The target is a DUF5082 domain-containing protein from Halobacillus.

Target sequence: MSLLLSILKQDRYQKERELAELQDCQRELANLQDELIQQQSRVGEPELSPNTWHGARANEFNGSREDMTDAYRDISKTQMNRAQDEVEQKIGQIRQQLGYLGHQIAAERRRMEEEEEGA

Starting nanobody, numbered sequentially along the chain: QVQLQESGGGLVQPGGSLRLSCAASGDISSIYSRGWYRQSPGKQRELVATILSSGIAGHVYSVKGRFTISRENAKNAWYLQMNSLKPEDTGVYYCHAAQRGQPDSWGQGTQVTVSS

A model of the two together, with the target as the first chain:
């Protein structure tokens, strides 16, 4: 058995597993982003205001609510998009590496067949 | 083109150790496998150990547990640590690189002699 062929196949197996894990991660990030966007709607909804609150307190409450809405928007759109882009980029890299491994495996199998015929 | 240069061979007693080094220069971007072959007197050149760019390494059964291939990315080098050497390990050792879209590259060889 060719040692090189054996470790090329092992590398392919490990990369196929890593690809599946990244694809799972990609789906989980998309689901989390959808959930955060849904919660953004609930964060922005009117809450029961205490009738005893006045001017400065009401302004502080509204300011805190706007800050929380902005934080949800940053997490759901900006930070999550960056994470999803990084995962997609890694998926692309692994797919390219799997393509290289396929060609290398085929080339090594041809070398082994030629050696058997010459033996 | 990639140029390979071996070092570290020599004469050693059975049970001794040697460390072979291979330095690579030139356009190394296409190398996907780095390895060591050996040719014993009267035999064909055989693969001894190989390591992929991913870090996955393999060794032939006759040297497993005694020889270890490793690489140092910062220096574009790879090594063969040979322990518990036996007379049957005697031969010329060649470093080797497999490349995408180019012929394999070989060093000129370094003699390893294990003798009482």
């Amino acid at each position: 058995m060719s040692l090189l062929l054996s470790i090329l196949k092992q590398d392919r197996y490990q990369k196929e597993r890593e690809l599946a894990e990244l694809q799972d991660c990609q789906r989980e990030l998309a689901n989390l982003q959808d959930e955060l966007i849904q919660q953004q709607s609930r964060v922005g909804e009117p809450e029961l205001s205490p009738n005893t609150w006045h001017g400065a307190r009401a302004n502080e409450f509204n300011g805190s609510r706007e800050d929380m809405t902005d934080a949800y928007r940053d997490i759901s759109k900006t930070q999550m998009n960056r994470a999803q882009d990084e995962v997609e980029q890694k998926i692309g890299q692994i797919r390219q590496q799997l393509g290289y491994l396929g060609h290398q495996i085929a080339a090594e199998r041809r070398r082994m067949e030629e050696e058997e015929e010459g033996a | 083109q990639v140029q390979l240069q071996e070092s570290g061979g020599g004469l050693v007693q059975p049970g001794g150790s040697l460390r072979l080094s291979c330095a690579a220069s030139g356009d190394i971007s296409s190398i996907y496998s780095r390895g060591w072959y050996r040719q014993s007197p009267g035999k064909q050149r055989e693969l001894v150990a190989t390591i992929l760019s991913s870090g996955i390494a393999g060794h032939v059964y006759s040297v497993k547990g005694r020889f270890t291939i490793s690489r140092e990315n910062a220096k574009n080098a790879w090594y063969l640590q040979m322990n518990s050497l036996k007379p049957e390990d005697t031969g010329v050792y060649y470093c080797h690189a497999a490349q995408r879209g180019q012929p394999d590259s070989w060093g000129q060889g370094t003699q390893v002699t294990v003798s009482s």

All structures and binding effects described here were predicted by computer, not measured in a laboratory.

The first round tried Ser33Ile in the binder's CDR1, and the predicted effect on affinity was beneficial. Serine had only grazed the target's Leu4, whereas isoleucine packed against both Leu4 and Leu8, and the binder's neighboring Tyr32 picked up a contact with target Tyr100. A larger, nonpolar side chain was probably a better match for those leucines. The mutant became the running best.

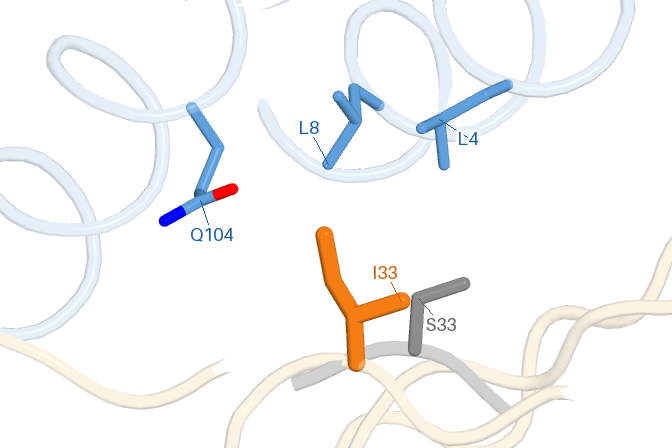
Ser33Ile near target Leu4, Leu8 and Gln104, with the old side chain in gray, the new one in orange and target residues in blue. Throughout, dashed lines are the polar contacts of just the one model drawn; the discussion ignores those that don't recur across predictions.

With Ala57Thr in CDR2, the computed affinity exceeded that of the running best. Both alanine and threonine merely brushed the target's Ile7, so the contacts did not explain the gain. The mutation was carried forward.

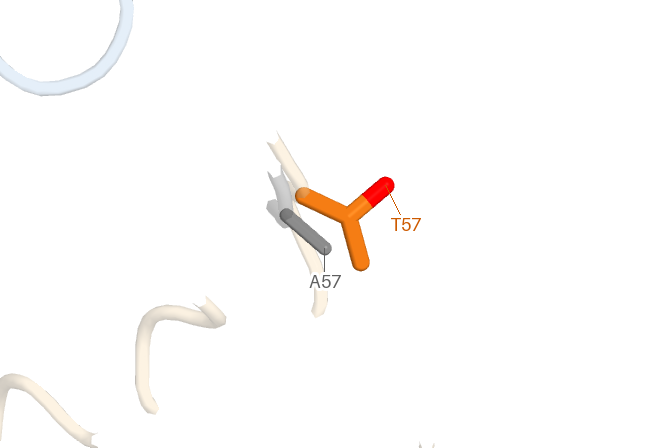
Ala57Thr, with no target residue close enough to be drawn.

Leu52Ile, also in CDR2, was predicted to leave the binder holding the target far less tightly. Leucine had rested against target Ile7, Leu8 and Asp11, but the mutant could not be placed on the target with confidence. Isoleucine has the same atoms and branches closer to the backbone, which suggests that shape mattered here as well as greasiness. Leu52 stayed.

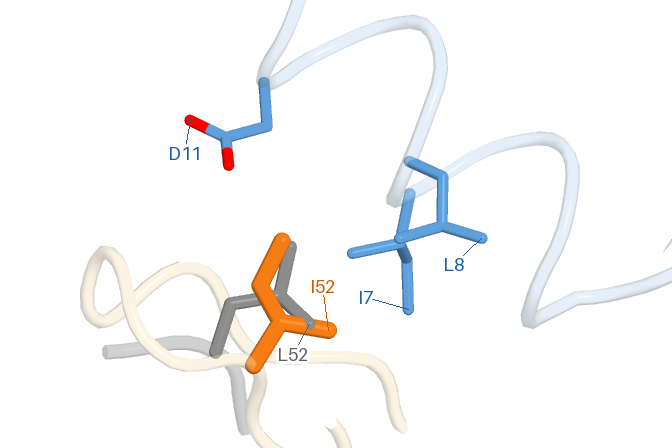
Leu52Ile beside target Ile7, Leu8 and Asp11.

Round four paired Arg100Met with Gln102Gly in CDR3, a modelled improvement on the running best. The binder's Arg100 had packed only against the target's Tyr100, while methionine also reached Gln96 and Gln97. Position 102 made no lasting contact either way.

Other binder contacts shifted too: Tyr32 traded target Leu101 for Gln97, Ile33 traded Leu4 for Tyr100, and Leu52 let go of Leu8. This round alone could not divide the credit between the mutations, and both were kept.

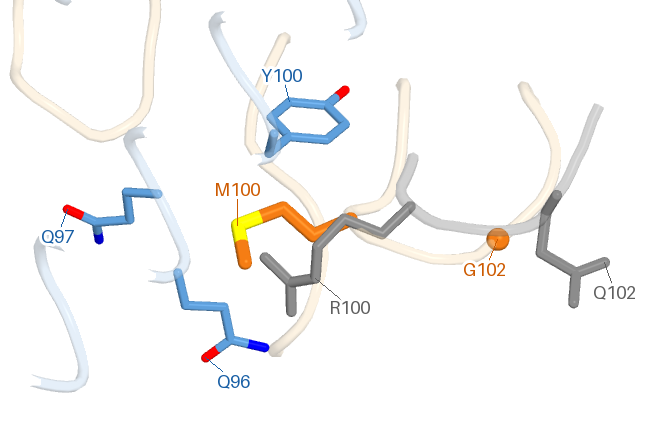
Arg100Met and Gln102Gly, shown with target Gln96, Gln97 and Tyr100.

The Tyr32Val substitution sharply reduced predicted affinity. In the running best, the binder's Tyr32 hydrogen-bonded to target Asp11 and packed against Gln97 and Tyr100, linking two parts of the target far apart in sequence. Valine kept only the Tyr100 contact, and the binder's Ile33 lost its own hold on that residue. Valine was presumably too short to span the site, and it had no group for the hydrogen bond.

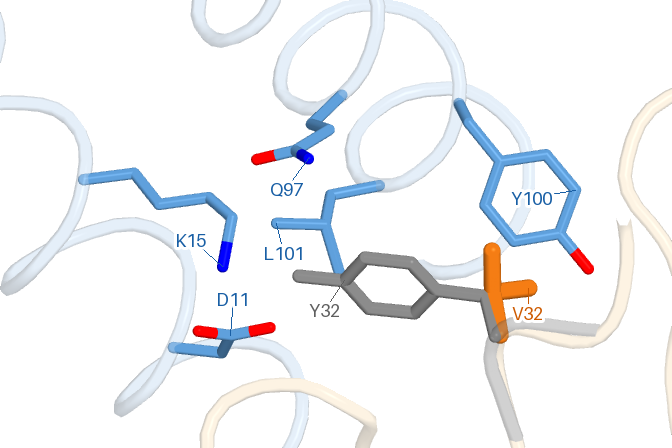
Tyr32Val among target Asp11, Lys15, Gln97, Tyr100 and Leu101.

Next came Ile33Glu, whose expected effect on affinity was strongly detrimental. Isoleucine had lain against the target's Tyr100. With glutamate, the binder adopted a different pose and formed a salt bridge to target Arg95. A charge probably suited the original nonpolar contact poorly, and the new ion pair did not make up for the change.

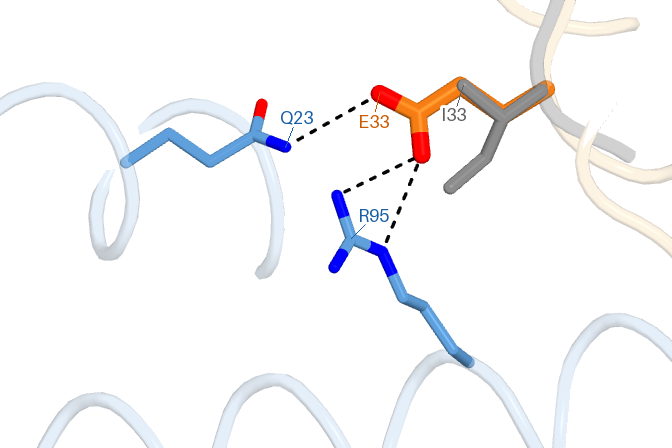
Ile33Glu with target Gln23 and Arg95, the old binder overlaid on the new pose.

The predicted affinity with Leu52Phe roughly equaled that of the running best. Phenylalanine preserved leucine's contacts with target Ile7 and Asp11 and added Leu4 and Leu8, but touching more residues brought no clear benefit. Like leucine and unlike isoleucine, it is unbranched at its first side-chain carbon, which may be why it was tolerated. Leucine was retained.

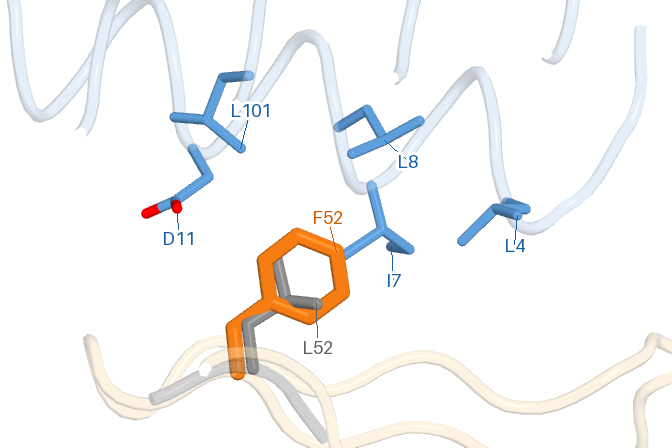
Leu52Phe with target Leu4, Ile7, Leu8, Asp11 and Leu101.

In the model, Tyr32Phe left the binder attached much less tightly. This mutation removed only a hydroxyl group, and with it the hydrogen bond to target Asp11. The ring still met Tyr100 but exchanged Gln97 for Gln104. The binder's Ile33 moved from target Tyr100 to Leu4, and its Leu52 regained Leu8. The hydroxyl therefore seemed important, perhaps for holding the ring in position as well as for the bond itself.

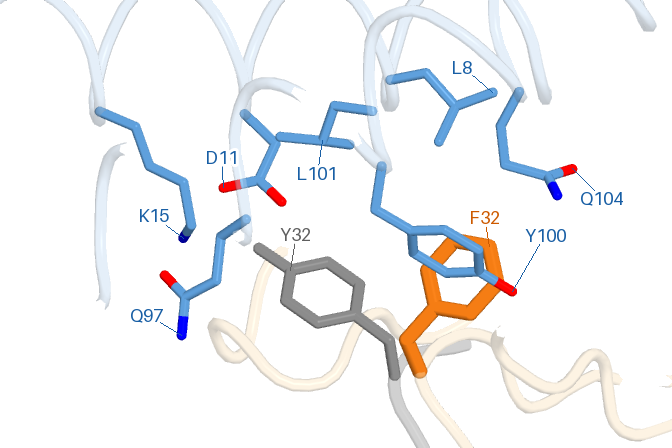
Tyr32Phe with target residues including Asp11, Gln97, Tyr100 and Gln104.

Round nine tested Tyr32Asn, a predicted step back from the running best. Asparagine hydrogen-bonded to target Gln104 but made none of tyrosine's contacts with Asp11, Gln97 or Tyr100. The binder's Ile33 left Tyr100 for Leu4 and Leu8, and Leu52 also touched Leu8. The new bond may explain why the loss was milder than with valine or phenylalanine, but polarity without tyrosine's ring and reach was apparently not enough.

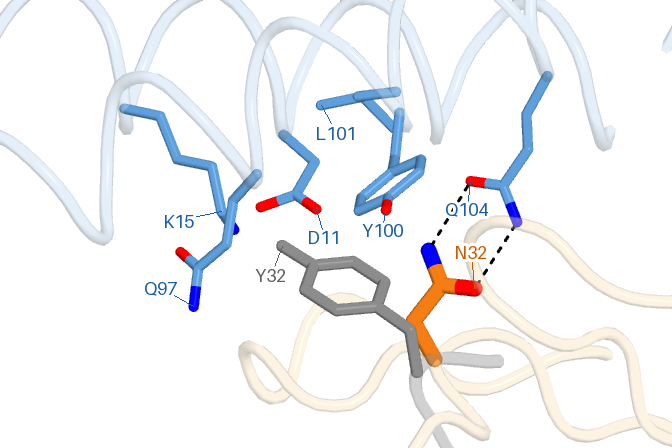
Tyr32Asn with target residues including Asp11, Gln97, Tyr100 and Gln104.

Together, the CDR2 substitutions Thr50Ala and Ile56Asp greatly lowered computed affinity. The pose changed, though position 50 still packed against target Ile7. Ile56 had covered Ile7, Gln10 and Asp11, whereas aspartate scarcely reached Ile7. Losing nonpolar surface and putting a negative charge near the target's Asp11 could both have hurt, but neither mutation was tested alone.

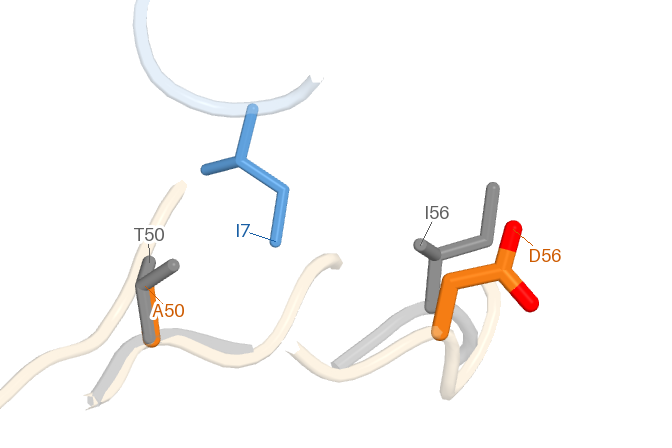
Thr50Ala and Ile56Asp near target Ile7, the old binder overlaid on the new pose.

For Tyr32Gly in CDR1 combined with Gln99Trp in CDR3, the predicted effect was heavily detrimental. Glycine kept no stable contact with the target, and tryptophan only skimmed Gln104, much as glutamine had skimmed Tyr100. Once again the binder's Ile33 swapped target Tyr100 for Leu4, and Leu52 picked up Leu8. Removing the tyrosine could account for the loss, given the earlier rounds, though tryptophan's share remained unknown.

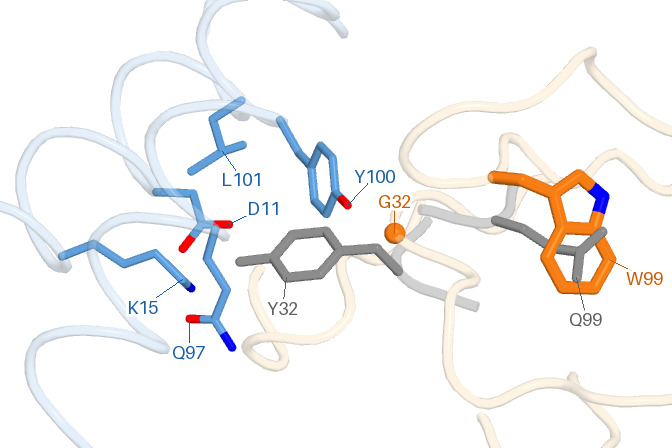
Tyr32Gly and Gln99Trp, shown with target Asp11, Lys15, Gln97, Tyr100 and Leu101.

With Ala98Tyr in CDR3, the expected affinity trailed that of the running best by a wide margin. Alanine had made only glancing contact with target Tyr100. The new tyrosine packed against Gln104 and hydrogen-bonded to Arg111, but the binder's Tyr32 lost its contact with Gln97. The added bulk may have disturbed the existing fit more than the new interactions could repay.

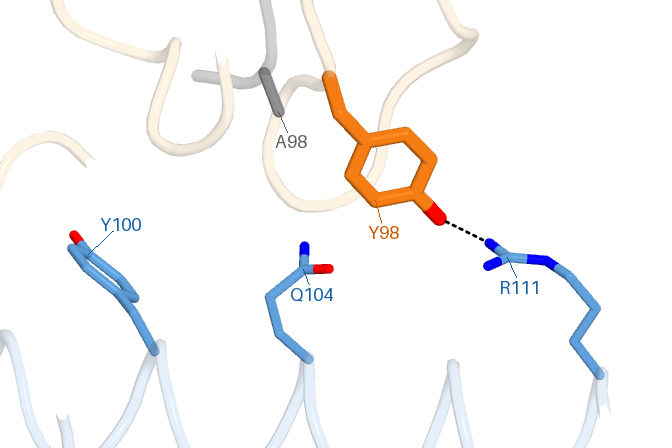
Ala98Tyr beside target Tyr100, Gln104 and Arg111.

Met100Arg, which restored the original residue while keeping Gly102, was predicted to loosen binding considerably. Arginine retained target Tyr100 but lost Gln96 and Gln97, and the contact shifts that round four had brought to the binder's Tyr32, Ile33 and Leu52 were reversed. This singled out methionine as an important part of that earlier gain. Its flexible, uncharged side chain likely settled against the tyrosine and glutamines more easily than arginine did.

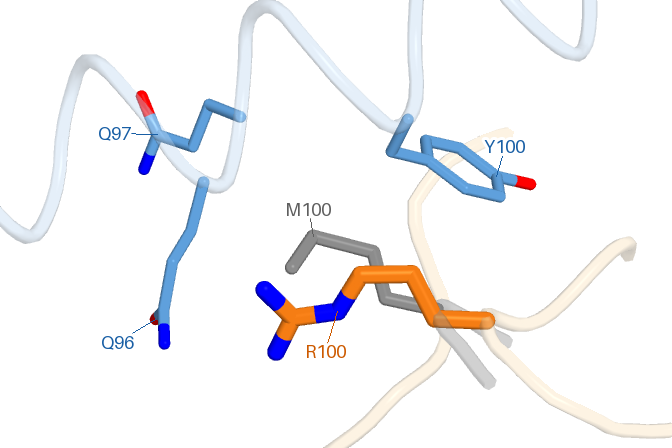
Met100Arg with target Gln96, Gln97 and Tyr100.

Gly58Val in CDR2 marked a large computed regression from the running best. Glycine had sat just within reach of target Leu3 and Ile7, and the valine mutant yielded no reliable pose. There may have been no room for a branched side chain, or the binder may have needed glycine's backbone flexibility.

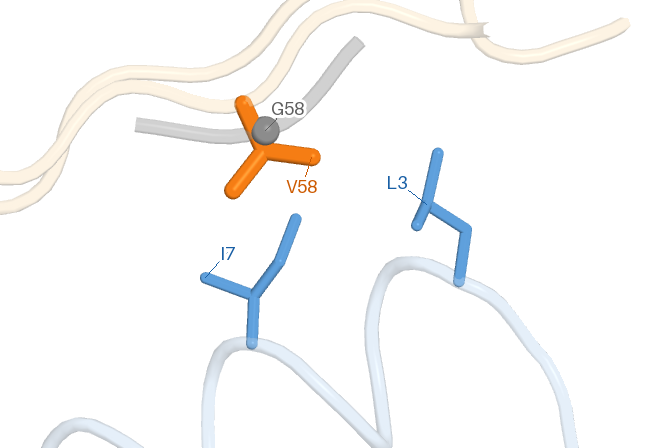
Gly58Val near target Leu3 and Ile7.

The Ile56Arg substitution cut predicted affinity steeply. Arginine kept isoleucine's packing against target Ile7, Gln10 and Asp11, and even added a hydrogen bond to Gln10 and a salt bridge to Asp11. Elsewhere, the binder's Ile33 lost target Tyr100. These contacts did not readily explain so large a drop, although the cost of drawing a charged group out of water may have outweighed the new bonds.

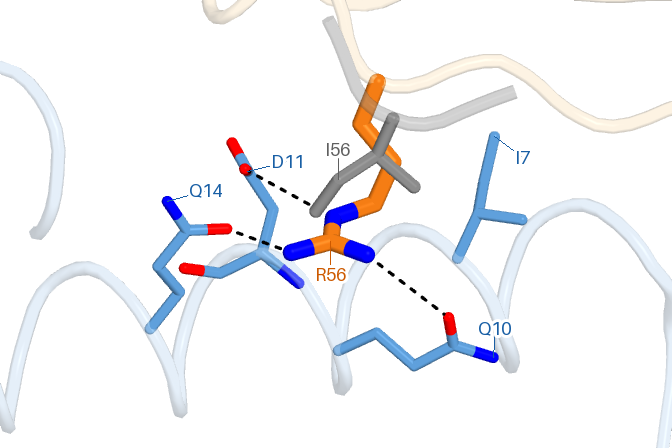
Ile56Arg with target Ile7, Gln10, Asp11 and Gln14.

Combining Leu52Trp with Ser54Gln in CDR2 had a severely detrimental effect on modelled affinity. Leu52 had packed against target Ile7 and Asp11, and Ser54 had hydrogen-bonded to Asp11, but the double mutant gave no dependable placement. Enlarging both side chains may have crowded this patch, though either mutation alone could have been responsible.

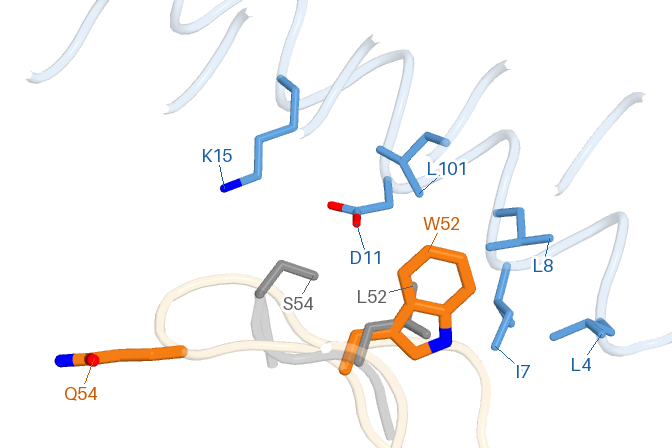
Leu52Trp and Ser54Gln overlaid on the earlier design's pose, with target residues including Leu4, Ile7, Leu8 and Asp11.

The best design overall came from round four and carried Ser33Ile, Ala57Thr, Arg100Met and Gln102Gly. It was predicted to bind far better than the starting nanobody, with moderate confidence in the modelled interface.

Final sequence: QVQLQESGGGLVQPGGSLRLSCAASGDISSIYIRGWYRQSPGKQRELVATILSSGITGHVYSVKGRFTISRENAKNAWYLQMNSLKPEDTGVYYCHAAQMGGPDSWGQGTQVTVSS

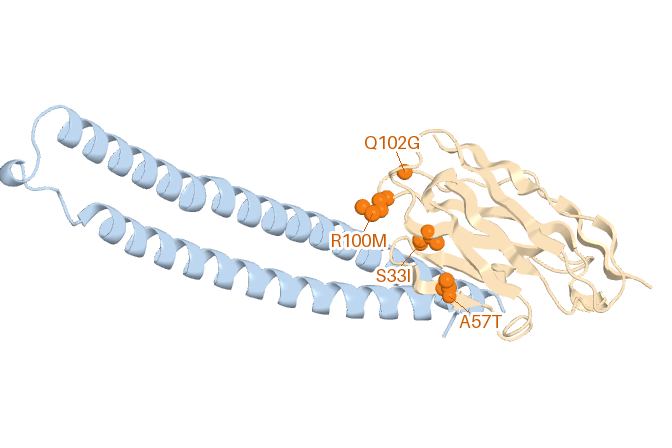
The final complex, with the target in pale blue, the binder in pale orange and side chains that differ from the start as orange spheres.

The predictions favored a binder that joined two helical stretches of the target, Leu3 to Asp11 and Gln96 to Tyr100. Against the first, the binder laid mostly nonpolar side chains: framework Leu47 and Val60 at the Leu3 end, then Thr50, Leu52 and Ile56 around Ile7, with Ser54 hydrogen-bonding to Asp11. Position 52 accepted leucine or phenylalanine, and threonine was preferred to alanine at 57. Against the second stretch, the models favored the uncharged, hydrophobic Ile33 and Met100. The binder's Tyr32 connected the two, apparently needing both its ring for packing and its hydroxyl for target Asp11.

The predictions argued against replacing that tyrosine, putting charges at binder positions 33, 56 or 100, using isoleucine at 52, or adding bulk at Gly58 or Ala98. Extra hydrogen bonds and salt bridges did not rescue designs that disturbed the existing packing.